The surface of small ribosomal subunit protein uS17 poses a problem of mixed chemistry. Arginines and lysines lie among small hydrophobic patches and β-strands with exposed backbone, so a binder has to cover nonpolar groups without leaving polar ones unpaired. The starting design is a 76-residue minibinder that lays two helices across this surface. All structures and binding effects described here are computed predictions, not measurements.

Target sequence: MAIGLNVTEPEVSCADTNCPFHGSLSVRGQTLEGTVASTDMDKTVIVEREYDVRVPKYDRLMKRRSRIPAHAPPCVDLAEGDTVRIAETRPLSKTKSHVVVEQIDTGGAE

Starting binder sequence: SPELFAQILDLNEQIDRNYARLKEIVARIDALRASEDADSPETKAEIADLDRQQDEYLAVQDRLERQNDEAVAALQ

Backbone model:
């Protein structure tokens, strides 16, 4: 498992010291999946995660969302709409606490 | 803005903790409804109390998600 996670290593390398694969950034074992909502910031993507809240008294499922900024290493090719996996960093920093560790699927454009 | 990033991190940790509580409540309601005692007044009273707790945690979740949206918008 690359970097202590069950993810596919990028095929290209990078010089980013904050890359979990090619730099010195440590990641924790818990990950989450999300969709890239914004790539407007330098080396940072906004990732939107979706989760379900069940409300038994109404027998319904409510979809909820939250957005997390994550470091985007240049060796992982990312665009808005992509499905990605992010992990918490070790140690946690004041400015970023998550890093993209995998691009799982390209968004709506194949 | 390091302060906004720290705020968003904290908000998402609170969202995760509150969501864990919501899931625990749902699991308990499911277990009570599946029990042999599901129709007893005591079980119905416990489910009603869990429903009230769930409403409180749902309100907290709504507030945290709104704050998350605002903090992310301020970042951009």
């Amino acid at each position: 498992m690359a970097i202590g996670l069950n993810v596919t290593e990028p095929e290209v390398s990078c010089a980013d010291t904050n890359c979990p694969f090619h730099g010195s950034l440590s990641v924790r074992g818990q990950t989450l999946e999300g969709t890239v909502a914004s790539t407007d910031m330098d080396k940072t993507v906004i990732v939107e995660r979706e989760y379900d809240v069940r409300v038994p008294k109404y027998d319904r499922l409510m979809k909820r969302r939250s957005r997390i900024p994550a470091h985007a290493p240049p060796c992982v090719d990312l665009a808005e709409g992509d499905t990605v996996r992010i992990a918490e960093t070790r140690p946690l920093s004041k400015t970023k606490s998550h890093v993209v560790v995998e691009q799982i699927d390209t968004g709506g454009a194949e | 803005s390091p302060e906004l990033f720290a705020q968003i991190l904290d908000l998402n940790e609170q969202i995760d903790r509150n969501y864990a509580r919501l899931k625990e409540i749902v699991a308990r309601i499911d277990a009570l409804r599946a029990s042999e005692d599901a129709d007893s007044p005591e079980t119905k009273a416990e489910i009603a109390d869990l429903d009230r707790q769930q409403d409180e945690y749902l309100a907290v979740q709504d507030r945290l998600e709104r704050q998350n949206d605002e903090a992310v918008a301020a970042l951009q």

## Round 1: position 19

Y19H is predicted to improve binding and is carried forward. In helix 1, the tyrosine lies against target Y51, D52 and V53 and hydrogen-bonds to the D52 backbone. Histidine keeps that bond and the Y51 contact, which suggests that a smaller polar ring is enough here, though the contacts do not explain the gain.

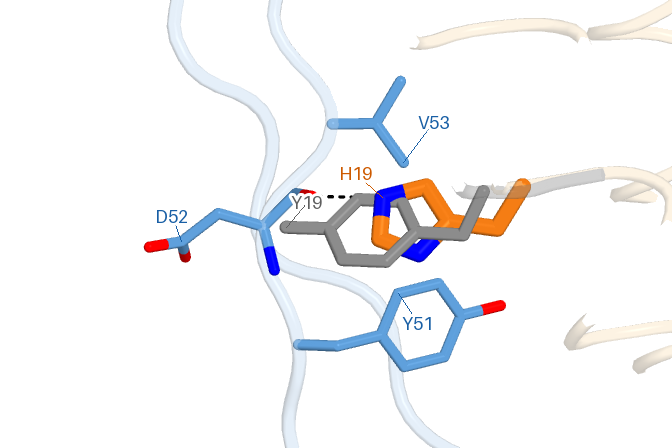
Binder change Y19H beside target Y51, D52 and V53, with the old side chain gray, the new one orange and target residues blue. Here and below, any dashes link polar atoms that lie close in one sampled model; the discussion ignores those that don't recur across predictions.

## Round 2: positions 44, 54 and 61

K44R+Q54H+Q61G, all in helix 2, ranks higher and becomes the best design so far. Binder H54 trades the glutamine's contact with target V55 for one with P56 and hydrogen-bonds to the backbone of target R54. Position 44 has no stable contact either way. G61 gives up a hydrogen bond to target Y51, as does binder E65, while the backbone of binder L58 gains one to target R64. The new backbone bonds may outweigh the losses, but no single change can be credited.

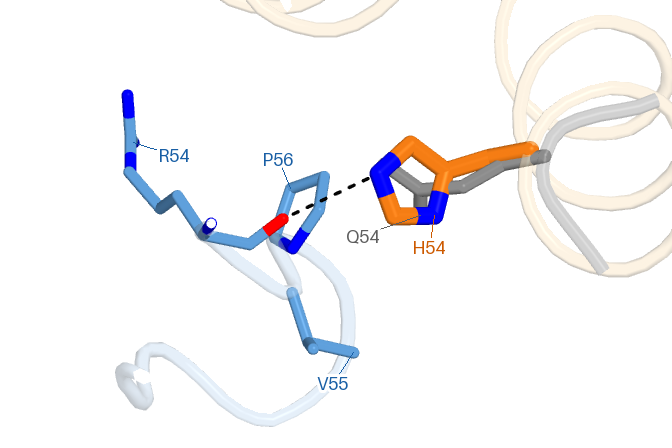
Binder change Q54H with target R54, V55 and P56.

## Round 3: positions 5, 12 and 30

F5M+N12Q+D30G leaves predicted affinity about the same and is not kept. In helix 1, M5 retains target P69 but loses T44 and T95. Q12 reproduces the asparagine's hydrogen bonds to target R49, S66 and the R67 backbone, as a longer amide can. G30 forfeits the salt bridge to target R54, apparently at little cost in this combination.

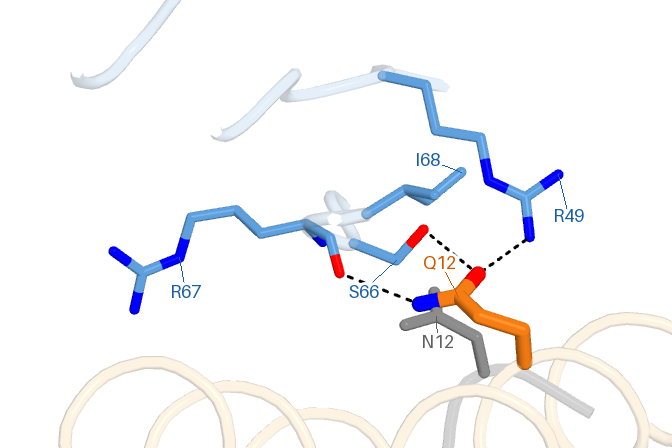
Binder change N12Q among target R49, S66, R67 and I68.

## Round 4: position 5

F5M alone ranks level with the best design so far, so F5 stays. Methionine touches target P69 and T95, as phenylalanine does, and reaches M41 in place of T44. The patch seems to accept a flexible hydrophobic chain as readily as a ring.

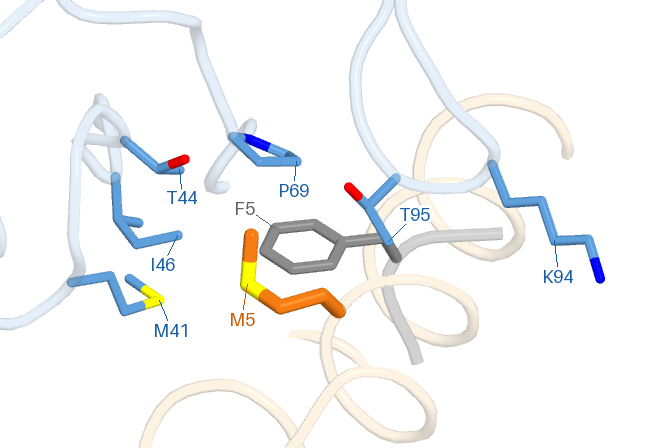
Binder change F5M near target M41, T44, I46, P69, K94 and T95.

## Round 5: position 51

D51E is expected neither to help nor to hurt, and is dropped. The aspartate in helix 2 only grazes target P56 and K57. The longer glutamate rests against K57 but forms no salt bridge, which may be why its reach adds nothing.

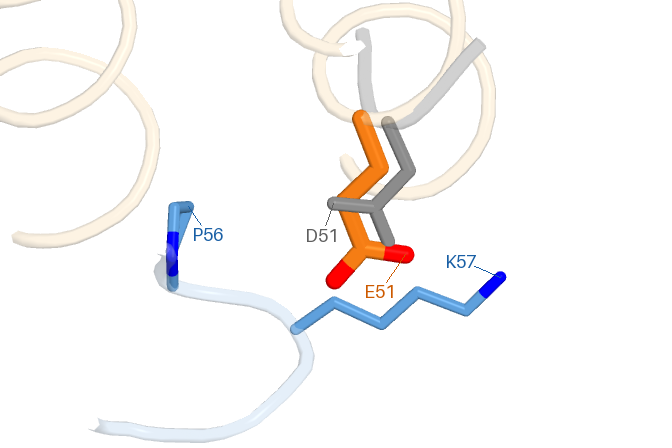
Binder change D51E next to target P56 and K57.

## Round 6: position 16

With D16N, predicted binding is essentially unchanged, and D16 is retained. The salt bridge from helix 1 to target R49 becomes a hydrogen bond, and binder E65, L75 and Q76 pick up contacts elsewhere. A neutral polar partner appears to serve this arginine about as well as a charged one.

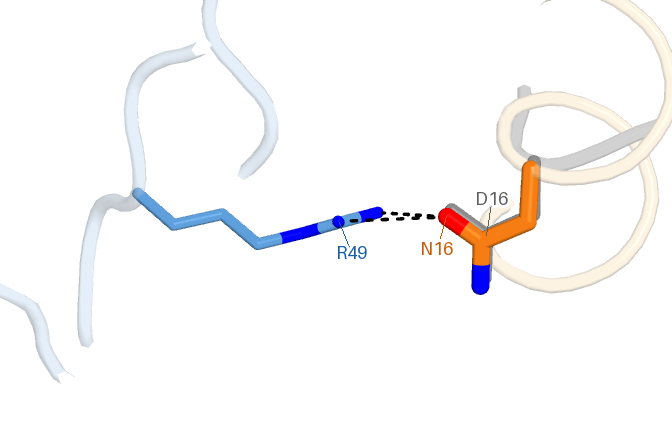
Binder change D16N facing target R49.

## Round 7: positions 16, 19 and 75

D16W+H19L+L75Q ranks far lower and is discarded. W16 abandons the salt bridge with target R49 and lies against target L32. L19 still meets target Y51, but its side chain cannot hydrogen-bond to the D52 backbone. Near the end of helix 2, Q75 all but loses the leucine's hydrophobic contact with target M41. Any of these losses could contribute.

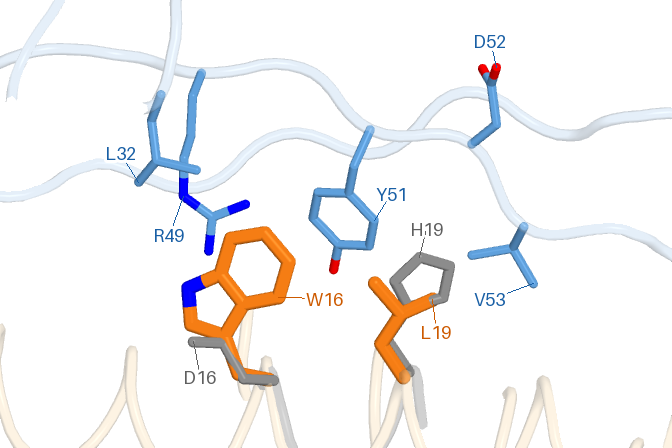
Binder changes H19L and D16W with target L32, R49, Y51, D52 and V53.

## Round 8: positions 9, 30 and 55

L9F+D30E+D55Y makes no appreciable difference to the ranking and is set aside. In helix 1, F9 leaves target S97 for E88, K96 and H98, and E30 preserves the salt bridge to target R54. In helix 2, Y55 loses the one to target K57. Binder E13 also comes close to the like-charged target E88, so gains and losses may cancel.

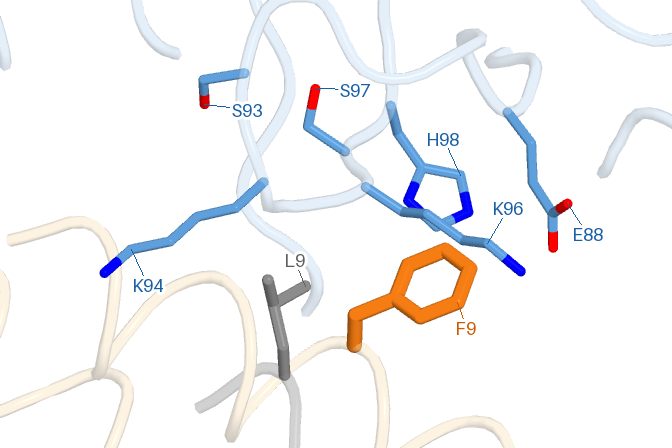
Binder change L9F among target E88, S93, K94, K96, S97 and H98.

## Round 9: position 2

Predicted affinity holds steady with P2Y, which is not adopted. At the start of helix 1, proline scarcely reaches target T95, whereas tyrosine lies against both K94 and T95. Covering more of this polar loop at the edge of the interface seems to offer little.

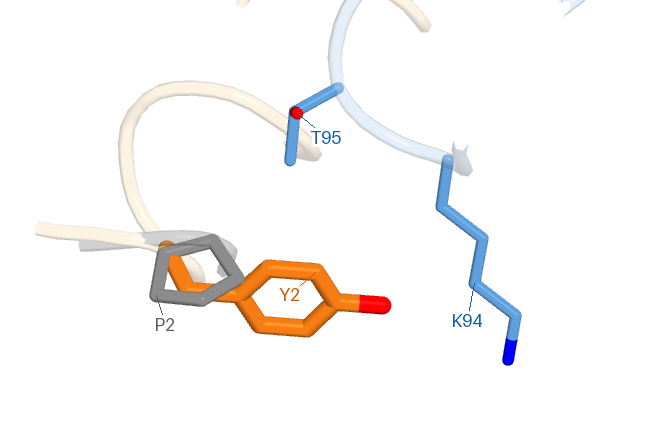
Binder change P2Y beside target K94 and T95.

## Round 10: positions 16, 58 and 65

D16L+L58I+E65N is predicted to impair binding severely and is rejected. L16 cannot pair with target R49 and hardly contacts it. In helix 2, I58 keeps the backbone hydrogen bond to target R64, while N65 exchanges a salt bridge with R64 for a hydrogen bond to the target R65 backbone. As in round 7, a nonpolar residue at 16 accompanies a large drop. Leaving R49 without that partner is a plausible cause, although neither round isolates it.

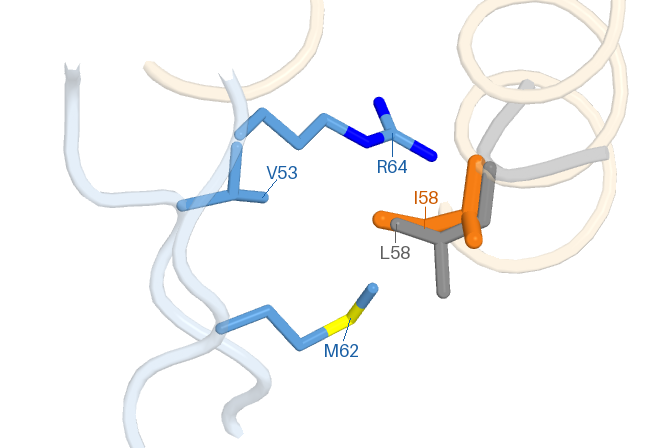
Binder change L58I with target V53, M62 and R64.

## Round 11: position 9

L9N is expected to help, and the best design so far now includes it. Leucine merely rests against target S97, whereas asparagine hydrogen-bonds to it. Binder F5 also gains contact with target K96, while binder N12 loses contact with I68. A small amide probably suits this polar loop better than the hydrophobic side chains tried here.

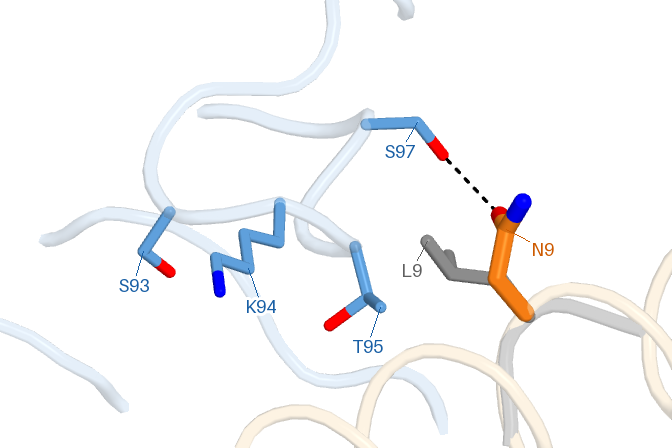
Binder change L9N near target S93, K94, T95 and S97.

## Round 12: position 72

V72I has no clear effect on predicted binding, and valine remains. Both side chains sit against target I46 and R67 from late in helix 2. The extra carbon appears to fit without finding a new partner.

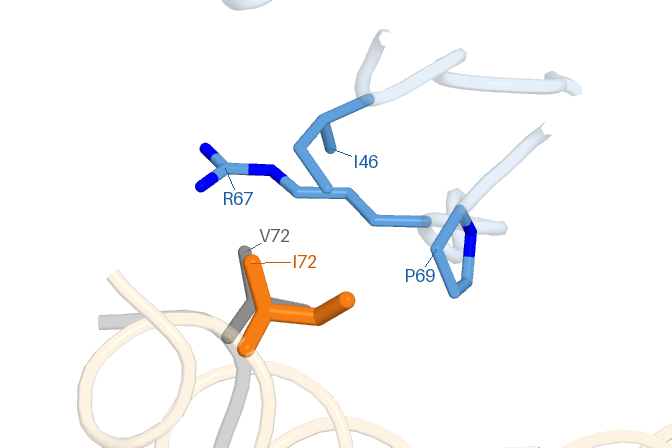
Binder change V72I with target I46, R67 and P69.

## Round 13: position 58

The ranking hardly moves with L58V, so L58 is kept. The shorter side chain contacts target M62 instead of V55, exchanging one hydrophobic neighbor for another. The hydrogen bond to target R64 persists, consistent with its coming from the binder's backbone.

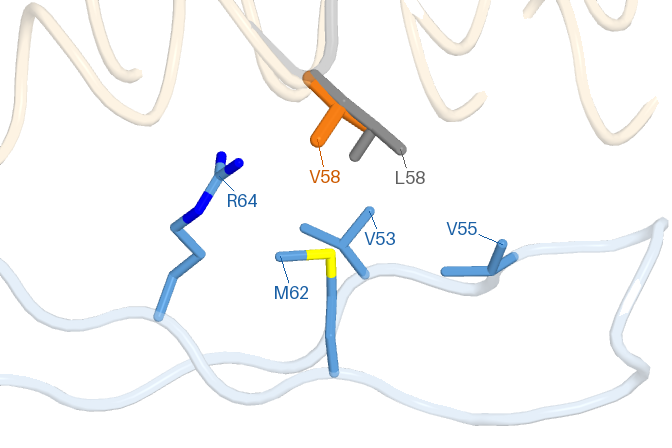
Binder change L58V among target V53, V55, M62 and R64.

## Round 14: position 30

D30E on its own is predicted to be neutral and is not taken forward. Either acid forms the salt bridge with target R54, whose flexible side chain can presumably accommodate the difference in length.

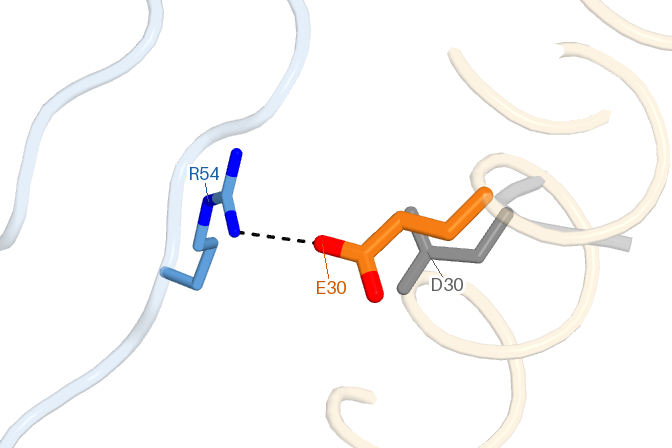
Binder change D30E facing target R54.

## Round 15: position 72

With V72W, predicted affinity is much lower, and the change is dropped. Tryptophan keeps target I46 and R67, adds I68 and P69, and hydrogen-bonds to the R67 backbone. However, binder I8 loses P69, and binder F5 loses K96 and T44, though the T44 contact also lapses in neutral rounds. The bulky ring probably crowds helix 1 off its patch, which valine and isoleucine are small enough to avoid.

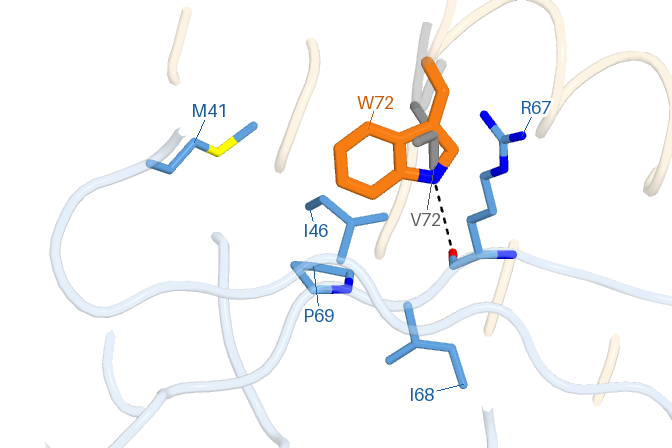
Binder change V72W with target M41, I46, R67, I68 and P69.

## Round 16: position 62

D62Y ranks about the same as the best design so far and is not retained. Tyrosine in helix 2 only brushes target R64, giving up the aspartate's salt bridge. Binder E65 forms one with R64 instead, which may compensate.

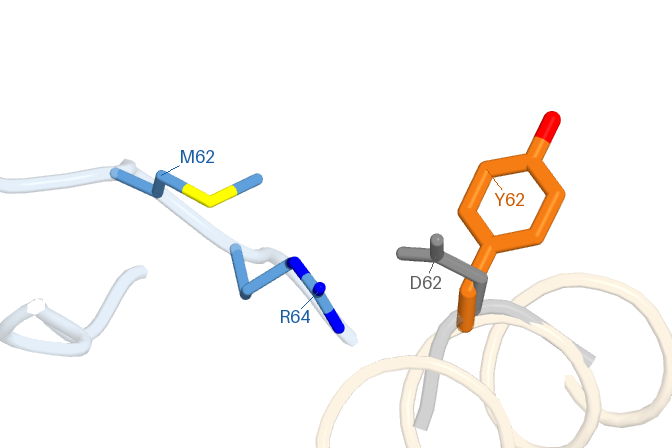
Binder change D62Y beside target M62 and R64.

## The final design

The best design overall comes from round 11 and carries L9N+Y19H+K44R+Q54H+Q61G. It ranks far higher than the start, and its interface is predicted with confidence.

Final binder sequence: SPELFAQINDLNEQIDRNHARLKEIVARIDALRASEDADSPETRAEIADLDRQHDEYLAVGDRLERQNDEAVAALQ

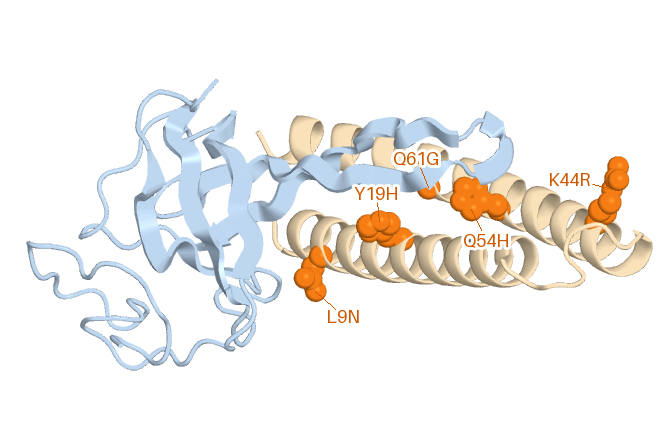
The final complex, with the target pale blue, the binder pale orange and side chains that differ from the start as orange spheres.

## What the target wants from a binder

The predictions favor compact polar side chains that hydrogen-bond to the target's loop and strand edges. Binder N9 pairs with target S97, N12 with S66 and the R67 backbone, and H19 with the D52 backbone. Binder H54 and N68 bond to the backbones of target R54 and R67. Of these, only N9 and H19 show a predicted gain as single changes.

Hydrophobic contacts complete the modelled interface. Binder F5 and I8 cover target P69, I15 meets Y51, L22 meets V53, V26 and I29 meet P56, and L75 meets M41. The predictions accept phenylalanine or methionine at binder position 5, leucine or valine at 58, and valine or isoleucine at 72.

Binder acids at 16, 30, 55, 62 and 69 face target R49, R54, K57, R64 and R67, respectively. Those at 30, 55 and 62 can each be lost in some variant with little predicted cost, and position 16 accepts aspartate or asparagine. The predictions argue against tryptophan at 72 and, less certainly, against nonpolar residues at 16 and combinations that strip several polar pairings at once. Extra contact alone, as at positions 2 and 51, brings no predicted benefit.